The binder covers a helix near the C-terminus of a bacterial SRPBCC domain-containing protein, along with a neighbouring strand and the loop that ends the chain. Acidic and polar side chains line much of this surface.

Target sequence: MNVSSPNRVRHSYTQSLIASPEKVFPLLCPVRELDWARGWNPTMVRSHSGAAEADCVFTTPGTPDDTIWIITRHEPKQLRLEMAMVTPRRTVGKLEISLSGDGDNGTLAEVAYTHTSLGPAGDEFLQGFTHDWYQNFMEEWEAELNHYLSTGTKLPG

The starting design is a 90-residue minibinder that meets the target with its second and third helices.

Starting sequence: MSEAEKAYEELQAEFEDLLANADTMSPEEFFDELRKLLKKVRREISEIQRSPDEFGNSGTLAKLYALREEIRKQARDILRQMGLEKDENR

Modelled complex:
């Protein structure tokens, strides 16, 4: 057994969304994200409700292997969502989302990803998991979600 | 004036021109133009951050961050307006 300090990176970003938390929260779901998130491509979803719920498991394409997700916290009333994700032999991560009203019928969505490396592939992944990369990723997510909230359609391109 | 400062001034001017011509395009077209400009601004920020002169460009970088936030605000505002207009036409 080997015990060592982790190679771990956490980034957080607060999105400004143009609809209320009650309209936003249901869209943060592996099935509903097919409606608004470009490139979102889950390969399997296991859910009793057919939607996001506690203990829901789903998979997405990944390198070196597909990423396995579990929803570890799903609390619509508290506007809290947490997931763990494993890309085998690369990383173990956590997604944390908290929504709050912005005082103007919109939502502030705090979105944080934390990844811990499992070895050389994870170390390489974390070198590319920069603050700038994360900010661009979050800004694209924000634009996609806001476009859908506005028009009911997926952002083109 | 540095190349970075010239690039900022060109992007700022492009943004001002886009705002001045907003009434000549549909809301969806205006949104598309804002996104194109945002990509240009993000590329310029990334370019400066990779430069050996990064800290020497800190004033320009701050201006580019401010420009980025203004463009993002305009993009949110136009999407919000489009949603309200859709509701009114129902």
């Amino acid at each position: 057994m080997n015990v060592s300090s982790p190679n771990r990176v956490r980034h957080s970003y607060t999105q400004s969304l143009i609809a209320s938390p009650e309209k936003v929260f249901p869209l943060l779901c592996p099935v509903r994200e097919l409606d608004w998130a470009r490139g979102w491509n889950p390969t399997m979803v296991r859910s009793h409700s057919g939607a996001a719920e506690a203990d829901c498991v789903f998979t997405t394409p990944g390198t070196p292997d597909d990423t396995i997700w579990i929803i570890t916290r799903h609390e619509p009333k508290q506007l809290r969502l947490e997931m763990a994700m494993v890309t085998p032999r690369r990383t173990v991560g956590k997604l944390e989302i908290s929504l709050s009203g912005d005082g103007d019928n919109g939502t502030l969505a705090e979105v944080a990803y934390t990844h811990t490396s499992l070895g050389p592939a994870g170390d390489e992944f974390l070198q590319g998991f920069t603050h700038d990369w994360y900010q661009n990723f979050m800004e694209e997510w924000e634009a996609e979600l806001n476009h859908y909230l506005s028009t009911g359609t997926k952002l083109p391109g | 004036m540095s190349e970075a400062e010239k690039a900022y001034e060109e992007l700022q001017a492009e943004f001002e021109d886009l705002l001045a011509n907003a009434d000549t395009m549909s809301p969806e077209e205006f949104f598309d133009e804002l996104r194109k400009l945002l990509k240009k601004v993000r590329r310029e920020i990334s370019e400066i951050q990779r430069s050996p002169d990064e800290f020497g460009n800190s004033g320009t970088l701050a201006k580019l961050y401010a420009l980025r936030e203004e463009i993002r605000k305009q993009a949110r505002d136009i999407l919000r307006q489009m949603g309200l207009e859709k509701d009114e036409n129902r």

All structures here are computed, and so is every judgment of whether a change helps or harms binding; nothing is measured. Each mutant is made from, and compared with, the best design so far, called the parent.

## Mutant 1: F31E

Phe31, in the binder's second helix, rests against the target's His147 and Leu155. The binder bearing F31E is predicted to engage the target far less tightly than the parent does. No reliable bound structure emerges. A charged carboxylate is probably a poor substitute for a ring that covers nonpolar surface.

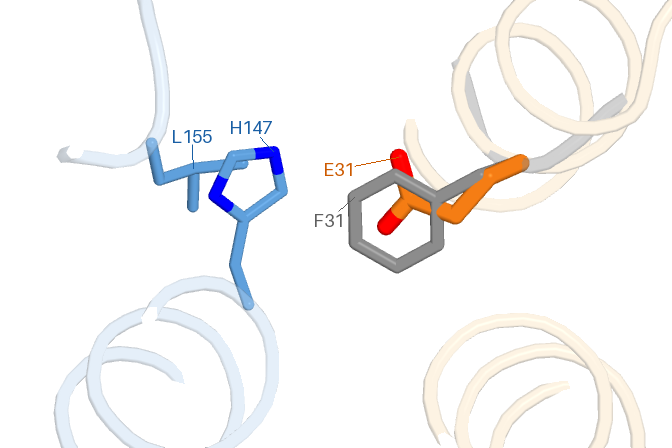
F31E overlaid on the parent's pose near target His147 and Leu155, with the old side chain gray, the new one orange and target residues blue. Here and below, any dashes link polar atoms that lie close in one sampled model; the text follows the consensus of the predictions, so the two can differ.

## Mutant 2: R35P+R76F

Binder Arg35, in helix 2, pairs with target Glu140 and touches Leu155, though it lies near the target's like-charged Arg38. Binder Arg76, in helix 3, hydrogen-bonds to target Ser16 and touches Ile18. Together the changes make the binder bind worse in the prediction, and its placement becomes uncertain. Proline may distort the helix, and phenylalanine cannot keep the hydrogen bond; either could be responsible.

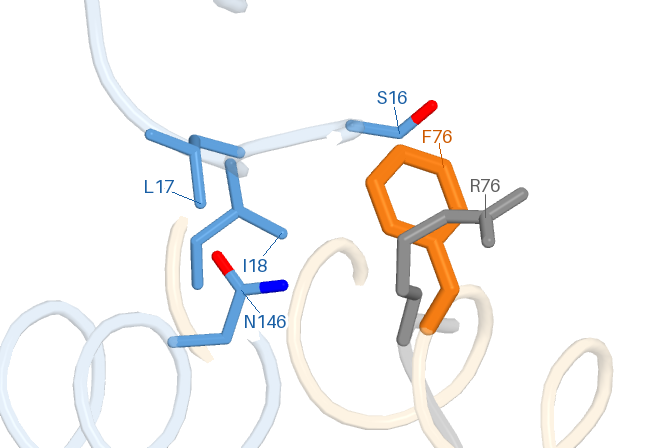
R76F near target Ser16, Leu17, Ile18 and Asn146.

## Mutant 3: S46M

Ser46, in binder helix 2, only grazes target Asp132. The computed verdict on S46M is a loss. The model settles on no dependable arrangement, and so faint an original contact does little to explain why.

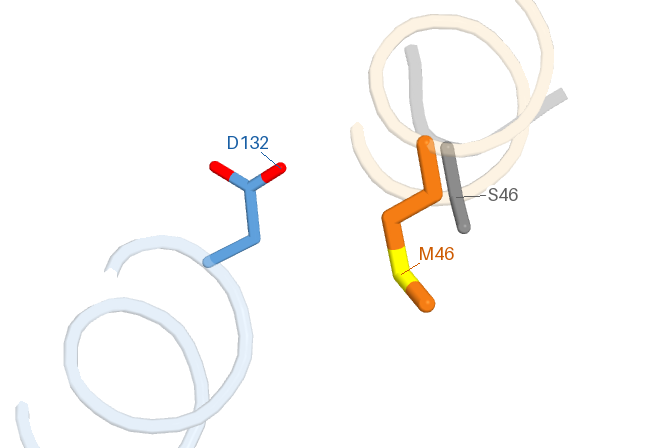
S46M beside target Asp132.

## Mutant 4: R72Q

Arg72, in binder helix 3, hydrogen-bonds to target Tyr13, lies along Glu139 and forms a salt bridge with Glu142. Compared with the parent, R72Q is predicted to reduce affinity greatly. The binding mode is unresolved, but a shorter, neutral glutamine presumably serves this acidic patch poorly.

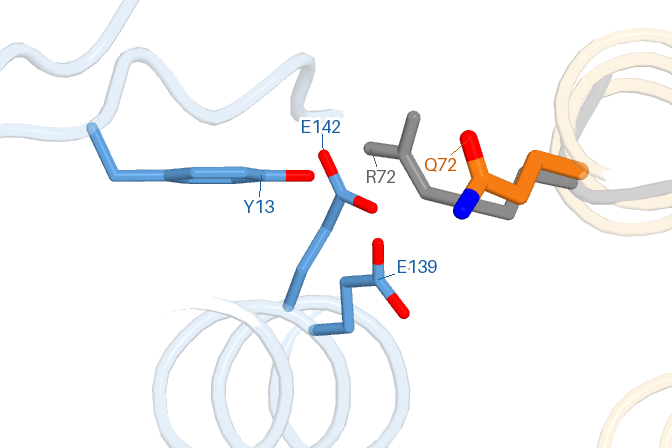
R72Q overlaid on the parent's pose near target Tyr13, Glu139 and Glu142.

## Mutant 5: R42K+E69K

Binder Arg42, in helix 2, touches target Asn136 and bridges Glu139 and Glu140. Binder Glu69, in helix 3, has no lasting target contact. With R42K+E69K, the binder is expected to bind far less avidly, and it cannot be placed reliably. Lysine may fail to span both glutamates, although E69K could also contribute. Added positive charge does not seem sufficient in itself.

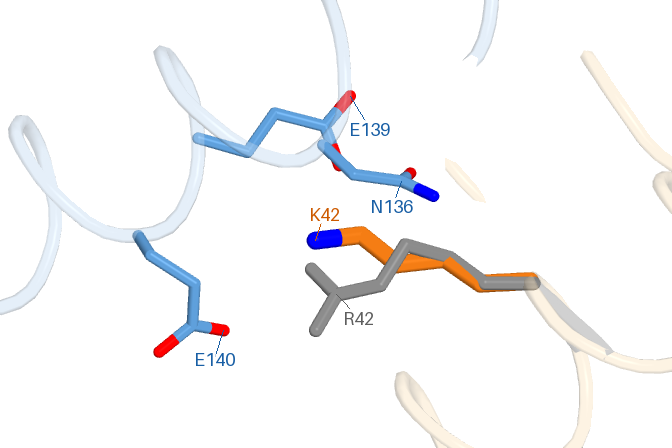
R42K overlaid on the parent's pose near target Asn136, Glu139 and Glu140.

## Mutant 6: R72Q+L79M

The change at binder Arg72, partner of target Tyr13, Glu139 and Glu142, returns with a second in helix 3. There Leu79 nestles against target Asn146, His147 and Ser150. The pair amounts to a predicted loss for binding, again without a trustworthy structure. The loss is milder than with R72Q alone, so methionine may compensate somewhat, but no contacts are available to show how.

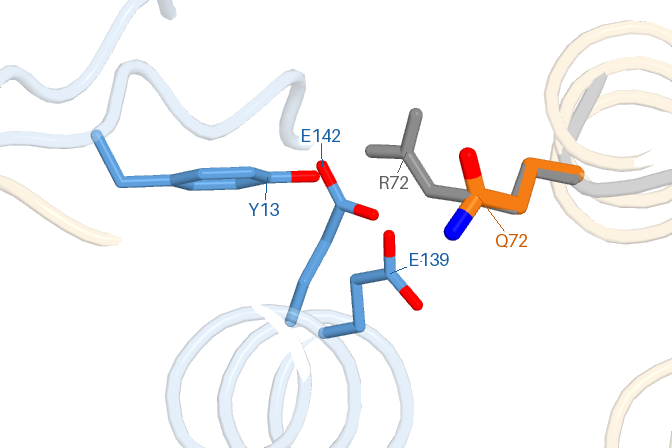
R72Q overlaid on the parent's pose beside target Tyr13, Glu139 and Glu142.

## Mutant 7: L79N+R80F

Besides its side-chain contacts, binder Leu79 makes a backbone hydrogen bond to target Ser150. Its neighbour Arg80 lies against target Ile18 and hydrogen-bonds to that residue's backbone. The binder bearing L79N+R80F is modelled as engaging the target much less tightly, in no well-defined position. Asparagine gives up nonpolar bulk and phenylalanine gives up a hydrogen-bond donor, and their effects cannot be separated.

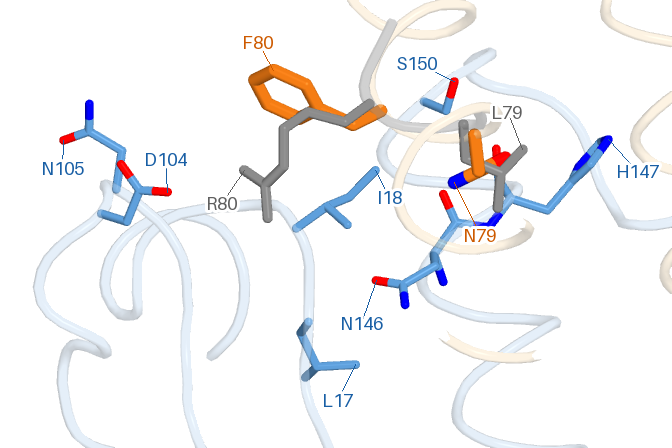
L79N+R80F overlaid on the parent's pose near target Ile18, Asn146, His147 and Ser150.

## Mutant 8: R42Y

Binder Arg42, which touches target Asn136 and pairs with Glu139 and Glu140, now changes alone. R42Y makes predicted binding far worse, and no convincing complex forms in the model. This parent probably depends on those salt bridges, which a neutral tyrosine cannot supply.

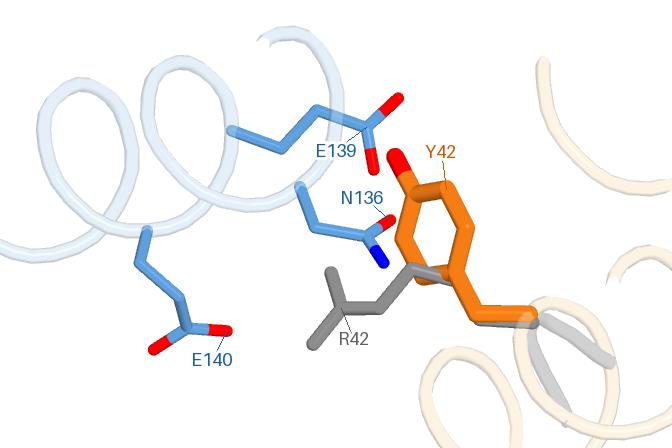
R42Y overlaid on the parent's pose near target Asn136, Glu139 and Glu140.

## Mutant 9: L38R

Leu38, in binder helix 2, makes no persistent contact with the target. The computed verdict on L38R is a large gain, and this mutant becomes the parent.

The new arginine hydrogen-bonds to target Tyr13 and pairs with Glu142, taking over both interactions from binder Arg72. Binder Arg42 loses its bridge to target Glu140. Meanwhile, binder Glu28 settles against target His147 and Pro156, and binder Phe31 reaches target Ala143. The likely benefit is that an idle position now offers a long, positive side chain to the acidic helix.

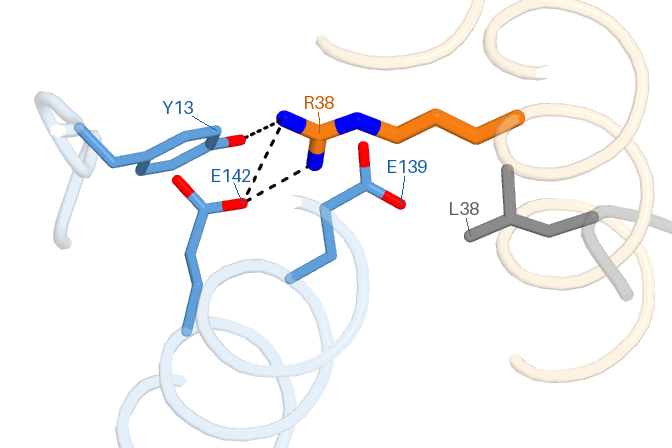
L38R with target Tyr13, Glu139 and Glu142.

## Mutant 10: R42G+R72F

In the new parent, binder Arg42 contacts target Gln135, hydrogen-bonds to Asn136 and pairs with Glu139. Binder Arg72 hydrogen-bonds to target Ser16. R42G+R72F is predicted to reduce affinity sharply, leaving the docking uncertain. Two charged hydrogen-bond donors disappear at once, and glycine may also loosen the helix, so neither change can be singled out.

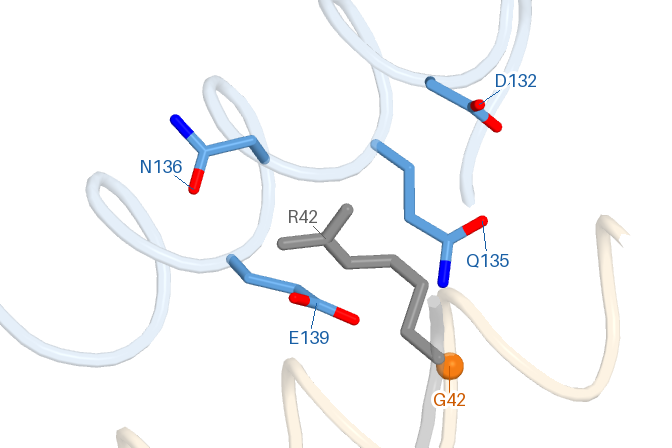
R42G near target Asp132, Gln135, Asn136 and Glu139.

## Mutant 11: R42Y+R68K

Binder Arg42 again gives up its hold on target Gln135, Asn136 and Glu139. Binder Arg68, in helix 3, paired with target Glu139 at the start but has no stable contact in this parent. With R42Y+R68K, the binder is expected to bind more avidly, and both changes are carried forward.

Tyr42 lies against target Asp132 and Asn136, and Lys68 pairs with target Glu139. Binder Arg38 gains a hydrogen bond to target Asn136 and salt bridges to Glu139 and Glu140, while binder Glu28 and Arg35 shed some packing contacts. Tyrosine was costly in mutant 8, but here the binder's Arg38 and Lys68 plausibly cover the charge it lacks. A change can thus depend on its neighbours, although this pair does not reveal which member brings the gain.

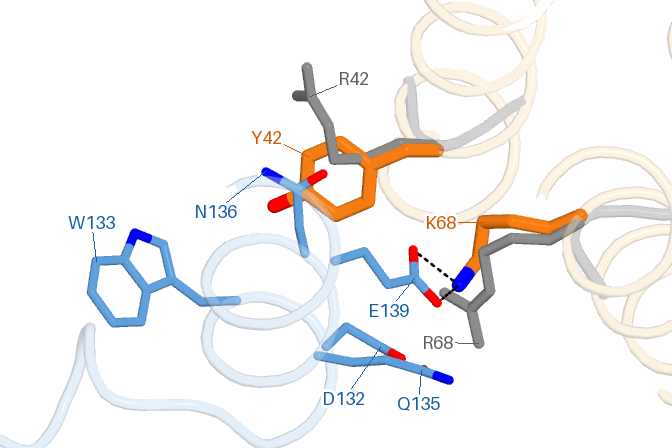
R42Y+R68K, with the parent overlaid on the new pose, near target Asp132, Trp133, Asn136 and Glu139.

## Mutant 12: E28K+R35K

Binder Glu28, in helix 2, hydrogen-bonds to target His147. Binder Arg35 touches target Leu155 and remains near the target's Arg38. These changes amount to a large predicted loss, with no credible bound geometry. Reversing the charge at position 28 probably breaks the bond to histidine, though R35K may share the blame.

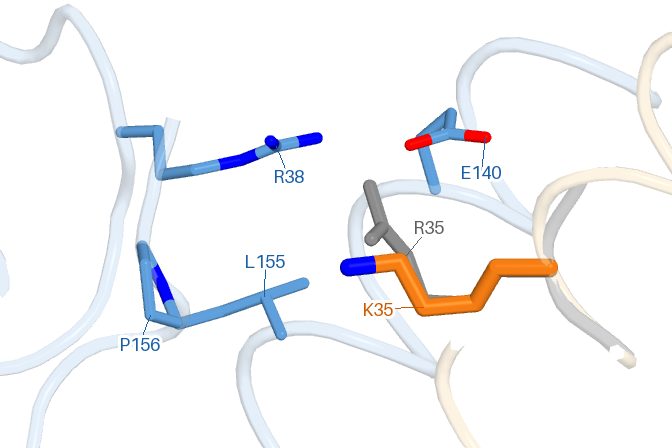
R35K overlaid on the parent's pose near target Arg38, Glu140, Leu155 and Pro156.

## Mutant 13: R35K

Binder Arg35, beside target Leu155 and Arg38, is now replaced alone. The binder bearing R35K is predicted to engage the target less tightly than the parent does. Lysine keeps the same neighbours, so local contacts do not explain the result, although binder Arg72 loses its contacts with target Tyr13 and the Thr14 backbone. The steeper fall in mutant 12 suggests that E28K does additional harm.

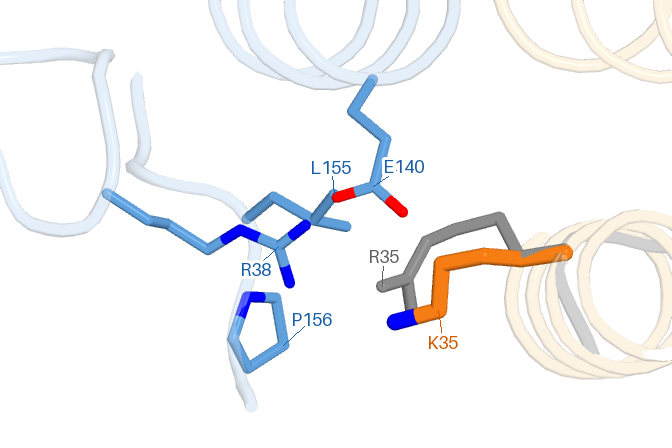
R35K near target Arg38, Glu140, Leu155 and Pro156.

## Mutant 14: Y65R+G83A

Both positions lie in binder helix 3. Tyr65 touches and hydrogen-bonds to target Asp132, and Gly83 makes a backbone hydrogen bond to target Ser150. Y65R+G83A makes the binder bind better in the model, and this mutant becomes the parent.

Arg65 forms a salt bridge with target Asp132, and Ala83 rests on target Ser150. Binder Ile45 and Gln49 also close in on target Asp132, and binder Lys68 fits against target Glu139. Charge pairing, added packing and alanine's preference for helices could all contribute.

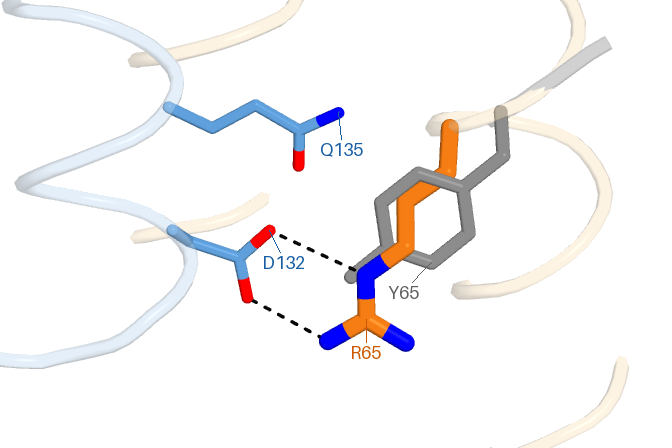
Y65R near target Asp132 and Gln135.

## Mutant 15: K68Y

Binder Lys68 lies along target Glu139 and forms a salt bridge with it. The computed verdict on K68Y is a large loss. The tyrosine touches target Gln135 instead. Binder Phe31 trades target His147 for Ala143, binder Ile45 leaves target Asp132, and binder Arg35 regains target Glu140. That regained pair apparently cannot offset the missing charge at position 68 and the disturbed packing.

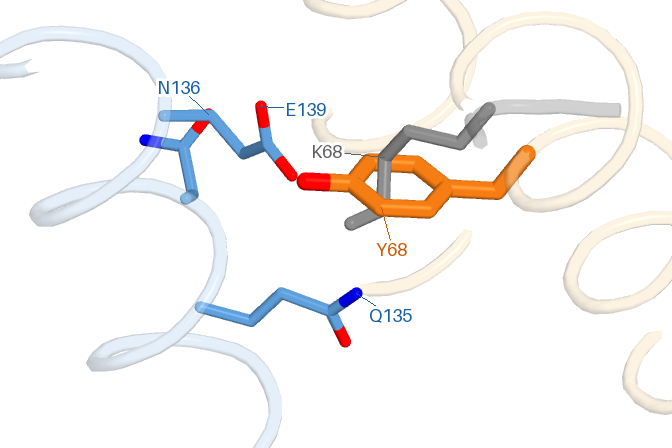
K68Y near target Gln135, Asn136 and Glu139.

## What this target wants

The best design is mutant 14, which carries L38R+R42Y+Y65R+R68K+G83A. It has a confidently modelled interface and is predicted to bind far better than the starting design.

Final sequence: MSEAEKAYEELQAEFEDLLANADTMSPEEFFDELRKLRKKVYREISEIQRSPDEFGNSGTLAKLRALKEEIRKQARDILRQMALEKDENR

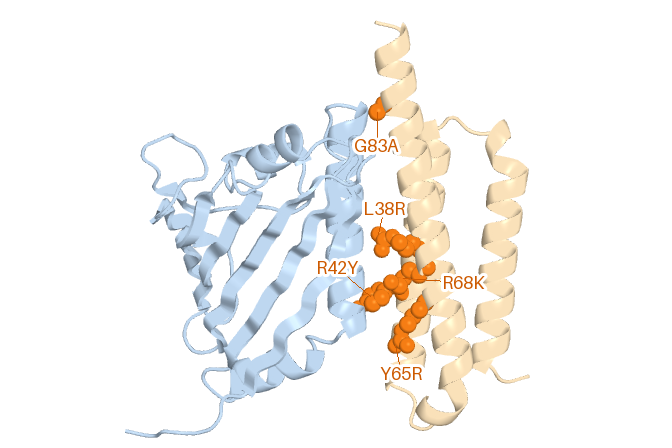
The final complex, with the target pale blue, the binder pale orange and side chains that differ from the start as orange spheres.

The predictions favor well-placed positive side chains along the target's acidic helix. Binder Arg38 meets target Glu139 and Glu140, binder Lys68 meets Glu139, and binder Arg65 meets Asp132. Binder Arg72 again reaches the target's Glu142 and Tyr13. With the glutamates covered, binder position 42 accommodates a tyrosine against target Asp132, Trp133 and Asn136.

Toward the target's C-terminus, the favored design keeps nonpolar Phe31, Leu79 and a small Ala83 against the surface formed by target His147, Ser150 and Leu155. It also retains Glu28 as a hydrogen-bond partner for target His147, and arginine rather than lysine at binder position 35. Binder Arg76 and Arg80 reach the target's Ser16 and Ile18 and pair with its Asp102 and Asp104, although these two arginines were changed only alongside other residues.

The predictions argue against a carboxylate at binder position 31, methionine at 46, glutamine at 72 and tyrosine at 68. They also discourage removing the charge at 42 before other side chains can take over its salt bridges.